The target is leucine--tRNA ligase from an Oscillospiraceae bacterium, and the sequence used may represent a single domain.

Target sequence: MTGKMACQNDWPSFDETKTAAATVEMAVQVGGKLKGTVILPADCDEETVKSAALKVEKVQKAAEGMQIVKTIYIKNRLINLIVKPQ

Starting minibinder: SDEDIEGLKVHVKILKDIAKEYGVDWEEKVDELEKKVKSGETPFQKLLEEFKELIEELKEELPDIPEAIEELDALLENVEYRLENALDDDDDDS

A model of the two together, with the target as the first chain:
């Protein structure tokens, strides 16, 4: 009855069911330019994602001397920080 | 710039992922745009304009799905920002 396929090589365990917290990888942009990604739990609110995005090194460099005037957030997919000189 | 192009590639992937999540397969629909992005022969502003049109078209295919419309509107806002600022981000020769 394992007739589905002989390629079942005795799956190692049920560890694959340990997805207690689904995570997503989101793109991080400054001014529409890709600066990196963050991996966070799914369905995070915008402020949580923005805080994580600001910890990305390329984001910090892009934001030196700048102020964030707008945030465009697409849940689970992308956050874009719009900046202007201070 | 390379970061501009990579950013647009991410946006195109997001558009396809949104379509797919709601049962619409746009792999072929965006194929021409993806080829233009890879070739580097089309001006970035033109690529953004074509991508904007694709976003609007998908919105018309998913009109009664508020979550999809919200995502597509946010994506459109990103593209409109870049259209207003595409020339300012390029080489400032003058």
């Amino acid at each position: 009855m394992t007739g589905k396929m002989a390629c079942q090589n005795d799956w190692p365990s049920f560890d694959e069911t340990k997805t207690a917290a689904a995570t997503v990888e989101m793109a991080v942009q400054v001014g529409g330019k890709l600066k990196g990604t963050v991996i966070l739990p799914a369905d995070c609110d915008e402020e949580t994602v923005k805080s994580a995005a600001l910890k990305v090194e390329k984001v910090q460099k892009a934001a030196e001397g700048m102020q964030i005037v707008k945030t465009i957030y697409i849940k689970n997919r992308l956050i874009n920080l719009i900046v202007k000189p201070q | 710039s390379d970061e501009d192009i990579e950013g647009l590639k991410v946006h195109v992937k997001i558009l396809k992922d949104i379509a797919k999540e709601y049962g619409v397969d746009w792999e072929e629909k965006v194929d021409e745009l993806e080829k233009k992005v890879k070739s580097g022969e089309t001006p970035f502003q033109k690529l953004l304009e074509e991508f904007k049109e694709l976003i609007e078209e998908l919105k018309e295919e998913l009109p009664d799905i508020p979550e999809a419309i919200e995502e597509l509107d946010a994506l459109l806002e990103n593209v409109e920002y870049r259209l207003e600022n595409a020339l300012d981000d390029d080489d400032d020769d003058s």

All structures and outcomes here are computed predictions, with no affinity measurements behind them.

The first mutant combines the binder edits I14->N, E71->N, A74->G and L75->A, and is expected to reduce affinity greatly. In helix 1, I14 lies against target R77 and L78, whereas N14 reaches only R77. In helix 4, N71 trades a salt bridge to target R77 for a hydrogen bond to the target K75 backbone, while G74 and A75 only graze target I74. The loss of nonpolar surface is a plausible cause, but no edit can be singled out. The starting design remains the parent.

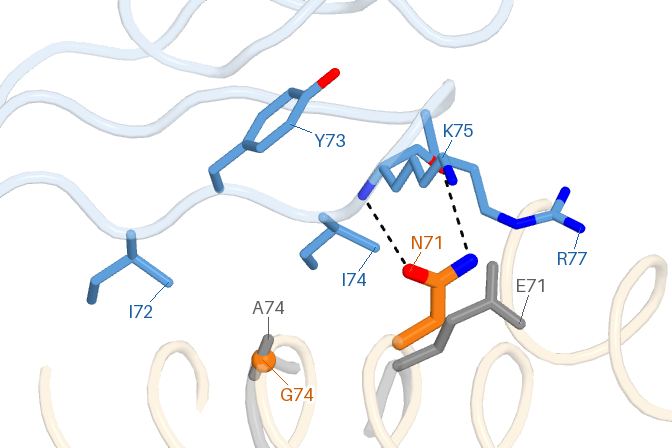
E71->N and A74->G beside target I72, I74, K75 and R77, with old side chains in gray, new ones in orange and target residues in blue. Each close-up shows one of several predicted models, with close polar atoms joined by dashes; only those that persist from model to model count as bonds in the text.

Together, D4->A, D17->Y, I18->V and E77->D are predicted to be harmful. Binder position 4 gives up its salt bridge to target K33, and the shorter V18 no longer reaches target R77. Y17, like the aspartate before it, only brushes that arginine, and binder D77 retains the contacts with target K70 and I72. Binder E3 gains a salt bridge to target K58, but the set is not kept.

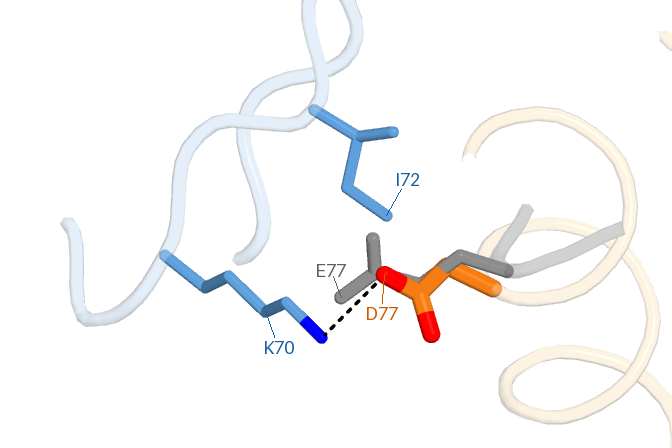
E77->D with target K70 and I72.

E6->Q is predicted to be neutral. Binder E6 makes only a glancing contact with target L34, and Q6 makes no lasting one. The charge here appears to contribute little, and the parent is unchanged.

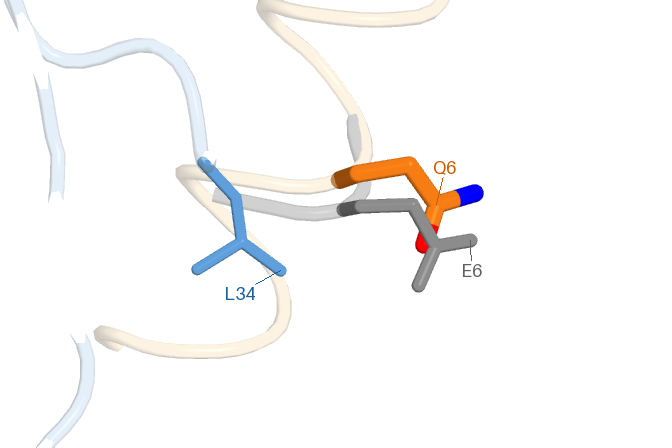
E6->Q with target L34.

The mutant carrying H11->L and R82->M is expected to enhance affinity. Binder H11 hydrogen-bonds to target Q29, whereas L11 sits loosely near target Q29 and L78. Q29 finds a new hydrogen-bond partner in binder N78. In helix 4, M82 rests against target G32 as the arginine did, but without bringing a positive charge to a lysine-rich surface. Either change could account for the gain, and this mutant becomes the parent.

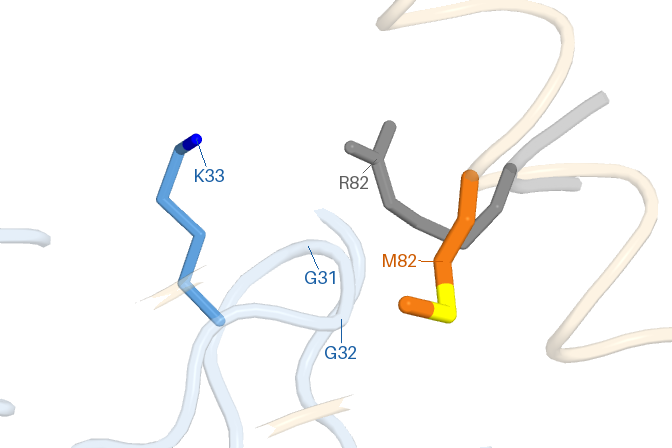
R82->M with target G31, G32 and K33.

D31->K, E32->A, F51->L and I55->V are jointly predicted to be beneficial. These positions lie in binder helices 2 and 3 and have no persistent contact with the target before or after. The only contact change noted is that binder E77 stops lying against target K70, though their salt bridge survives. The contacts do not explain the gain, which might arise within the binder's own fold. All four edits are carried forward.

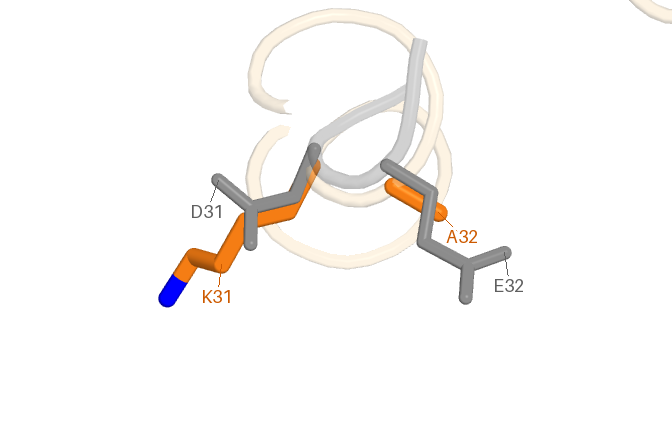
D31->K and E32->A, with no target residue close enough to be drawn.

For E3->Q, the prediction is a harmless change. Near the start of helix 1, binder E3 lies along target K33 and K35, forms a salt bridge with K35 and makes a backbone hydrogen bond with target L34. Q3 keeps the K33 contact and hydrogen-bonds to K35. A neutral polar group seems sufficient in this parent, which is retained.

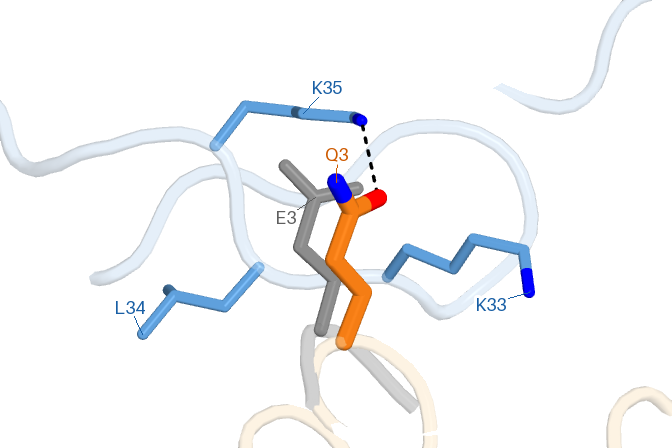
E3->Q with target K33, L34 and K35.

Pairing I14->E with A74->W is predicted to be strongly deleterious. Binder E14 gains a salt bridge to target R77 but loses the contact with target L78, and W74 leans on target I74 as the alanine did. A charge may be poorly tolerated beside L78, or the indole may be too large for a site that suits a methyl group. The pair is discarded with these explanations unresolved.

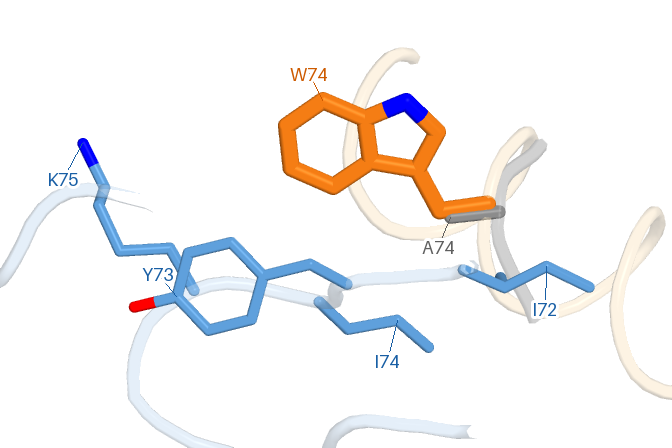
A74->W with target I72, I74 and K75.

A mutant with E6->I, I18->W, E77->Q and N78->I is expected to reduce affinity. Binder I6 keeps the contact with target L34, and W18 extends from target R77 to I74. Binder Q77 replaces the salt bridge to target K70 with a hydrogen bond and leaves target I72. Binder I78 still touches target I72 and N80, but its side chain cannot hydrogen-bond to Q29 or N80. Target R77 also switches its salt bridge from binder E71 to D17. The lost polar contacts may outweigh the added nonpolar surface, and the parent stays.

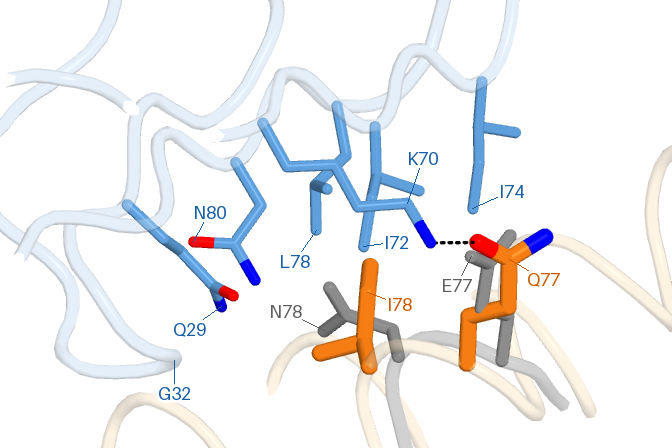
N78->I and E77->Q with target Q29, K70, I72 and N80.

G7->S is predicted to leave affinity about the same. The binder G7 backbone hydrogen-bonds to target Q29, whereas S7 bonds to the backbone of target G32 and L34. Nearby, binder E3 loses its backbone bond to L34, and binder D4 and E6 ease away from target K33 and L34. The gains and losses apparently cancel, and the edit is not adopted.

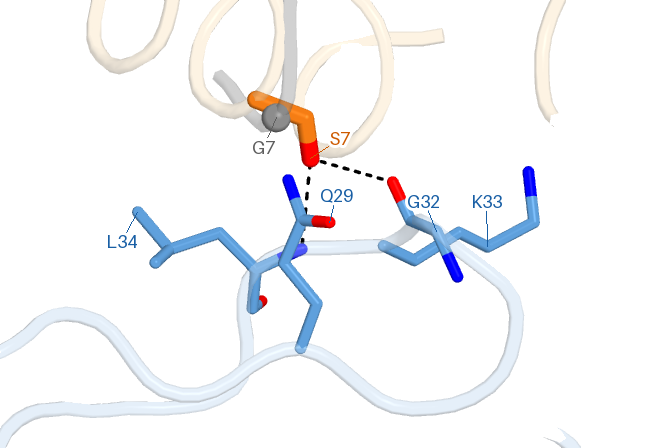
G7->S with target Q29, G32, K33 and L34.

On its own, N78->E is expected to reduce affinity sharply. Binder N78 hydrogen-bonds to target Q29 and N80 and lies against I72. E78 holds on to N80 alone, and binder E3 and D4 lose contacts as well. An asparagine amide can both donate and accept hydrogen bonds, while the longer, charged glutamate can only accept them, which probably makes it a poor fit between these neutral target amides. The parent keeps its asparagine.

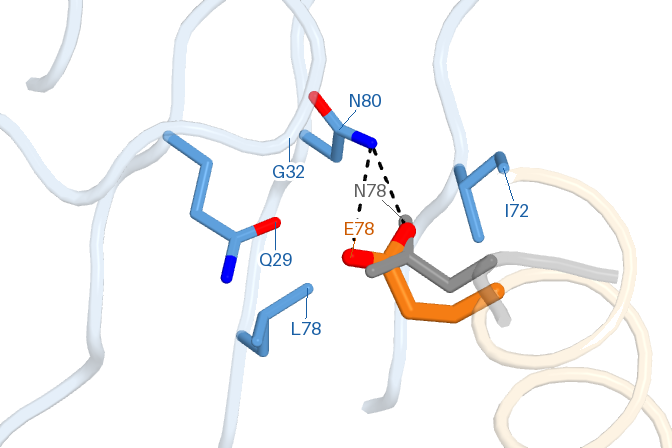
N78->E with target Q29, I72 and N80.

The combination of E3->F, D4->Q, E21->D and E77->Q is predicted to be neutral. Binder F3 and Q4 both rest against target K33, but the salt bridges to K35 and K33 are gone. Binder Q77 stays on target I72 without the bridge to K70, and the shorter D21 still pairs with target R77. The lysine salt bridges seem dispensable in this setting, perhaps because they are exposed to solvent. The parent is not replaced.

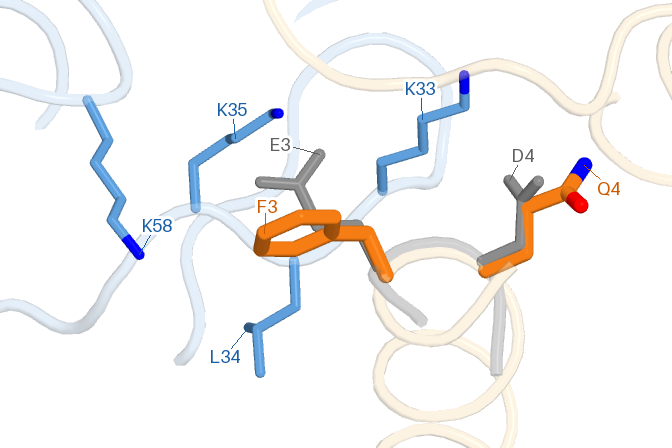
E3->F and D4->Q with target K33, L34, K35 and K58.

I14->V with E77->D is predicted to be harmless. Binder V14 keeps target R77 but loses L78, while binder V10 picks up target A27. Binder D77 preserves the contacts with target K70 and I72. Losing the L78 contact is therefore unlikely to explain the earlier N14 and E14 results by itself, and polarity at position 14 or the accompanying edits are likelier causes. Neither edit is kept.

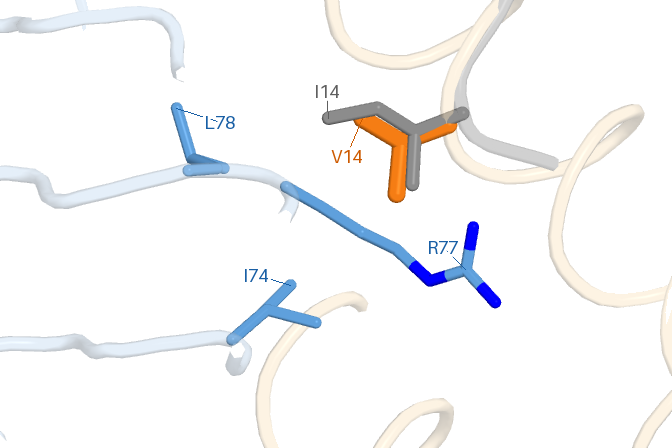
I14->V with target I74, R77 and L78.

Made alone, D4->A is predicted to be helpful. The binder loses its salt bridge to target K33, which A4 only skims, but binder E3 gains one to target K58 and binder V10 settles against target A27. Alanine also favors helix formation, so a better-seated helix 1 may underlie the gain. The second mutant's predicted loss thus probably came from its other edits, although its parent differed. This mutant becomes the parent.

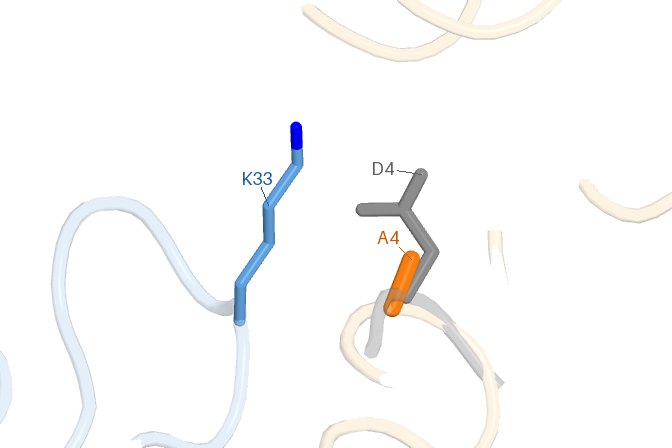
D4->A with target K33.

No appreciable change in affinity is expected from K9->L with L72->Y. Neither binder position engages the target in either form, although the neighboring binder E71 slips off target I74. The parent stands.

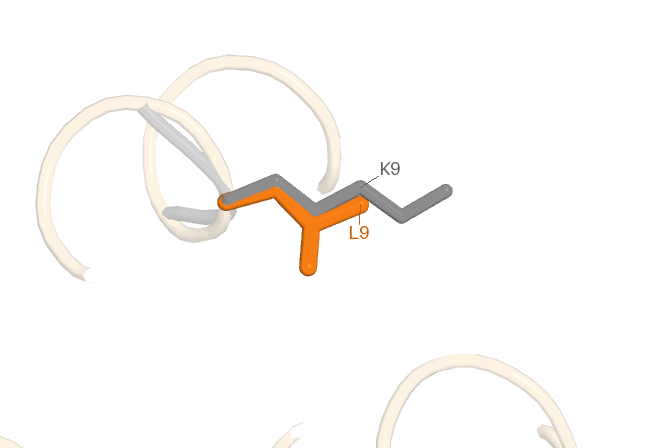
K9->L, with no target residue near enough to be drawn.

I69->Q and V79->I together are predicted to be neutral. Both lie in binder helix 4 and stay clear of the target. Binder E77 regains its close contact with target K70 to no evident benefit, and the edits are left out.

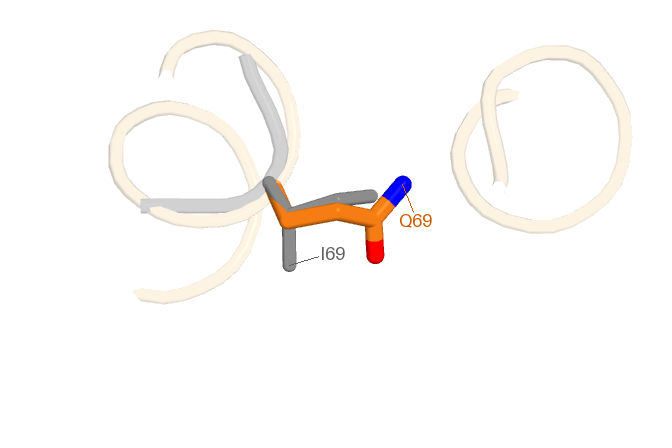
I69->Q, with no target residue within drawing range.

Combining E3->M and E6->Y is predicted to be deleterious. Binder Y6 maintains the contact with target L34. M3, however, comes away from the target, giving up the K33 contact, the L34 backbone bond and the salt bridges to K35 and K58. That points toward position 3, though a contribution from Y6 cannot be excluded. The parent is retained.

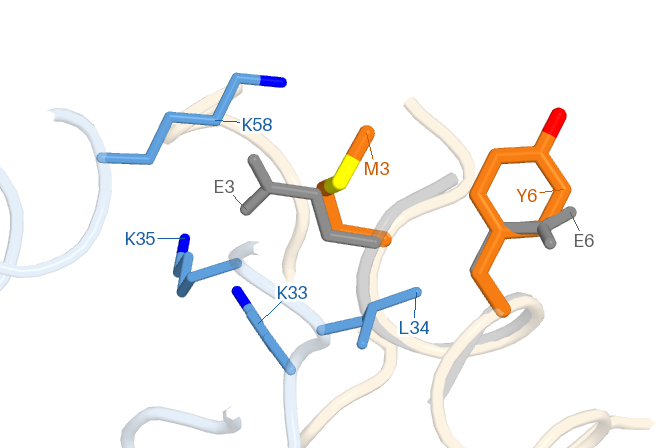
E3->M and E6->Y with target K33, L34, K35 and K58.

E3->W is expected to reduce affinity. Binder W3 keeps the backbone bond to target L34 and lies against target K58, but it loses the K33 contact and the salt bridges to K35 and K58. Since Q3 and F3 were tolerated in an earlier parent, the glutamate may matter more once D4 is gone and it also reaches K58. The edit is rejected.

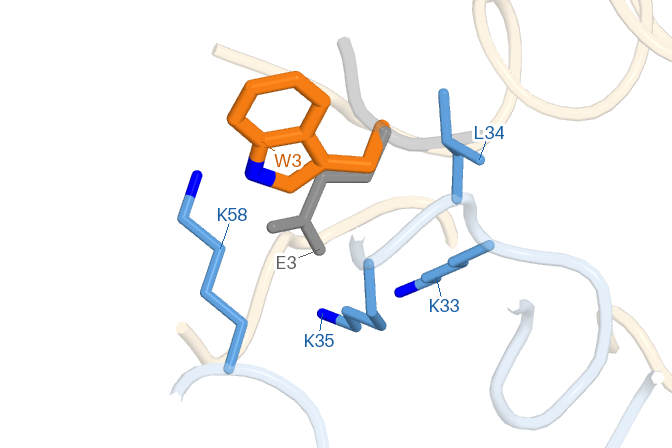
E3->W with target K33, L34, K35 and K58.

The best design overall carries D4->A, H11->L, D31->K, E32->A, F51->L, I55->V and R82->M. It is predicted to bind far better than the starting design, and its interface is modelled with confidence.

Final sequence: SDEAIEGLKVLVKILKDIAKEYGVDWEEKVKALEKKVKSGETPFQKLLEELKELVEELKEELPDIPEAIEELDALLENVEYMLENALDDDDDDS

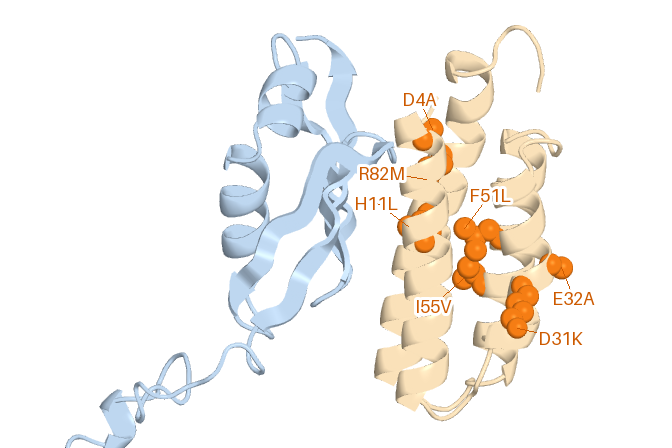
The whole final complex, with the target in pale blue, the binder in pale orange and side chains that differ from the start as orange spheres.

The predictions favor a binder that lays helices 1 and 4 across the target's strands. The clearest preference is for asparagine at binder position 78, hydrogen-bonded to target Q29 and N80. Around it, the favored designs keep nonpolar side chains: binder V10 on target A27 and L34, isoleucine or valine at 14 and isoleucine at 18 by target R77, and binder A74 and L75 on target I74. Binder Y81 covers target G31 and I82, and binder L11 and M82 are favored as a pair.

Among charged contacts, the best design keeps binder E21 and E71 paired with target R77, and binder E3 with target K35 and K58. Binder position 77 tolerates aspartate or glutamine, and position 4 does better with alanine than with a salt bridge to target K33. The predictions argue against glutamate at binder position 78 and, alongside A4, tryptophan at 3. On the evidence of combined edits only, they also disfavor polar residues at 14, isoleucine at 78, methionine at 3, and shrinking or greatly enlarging the side chains that meet target I74.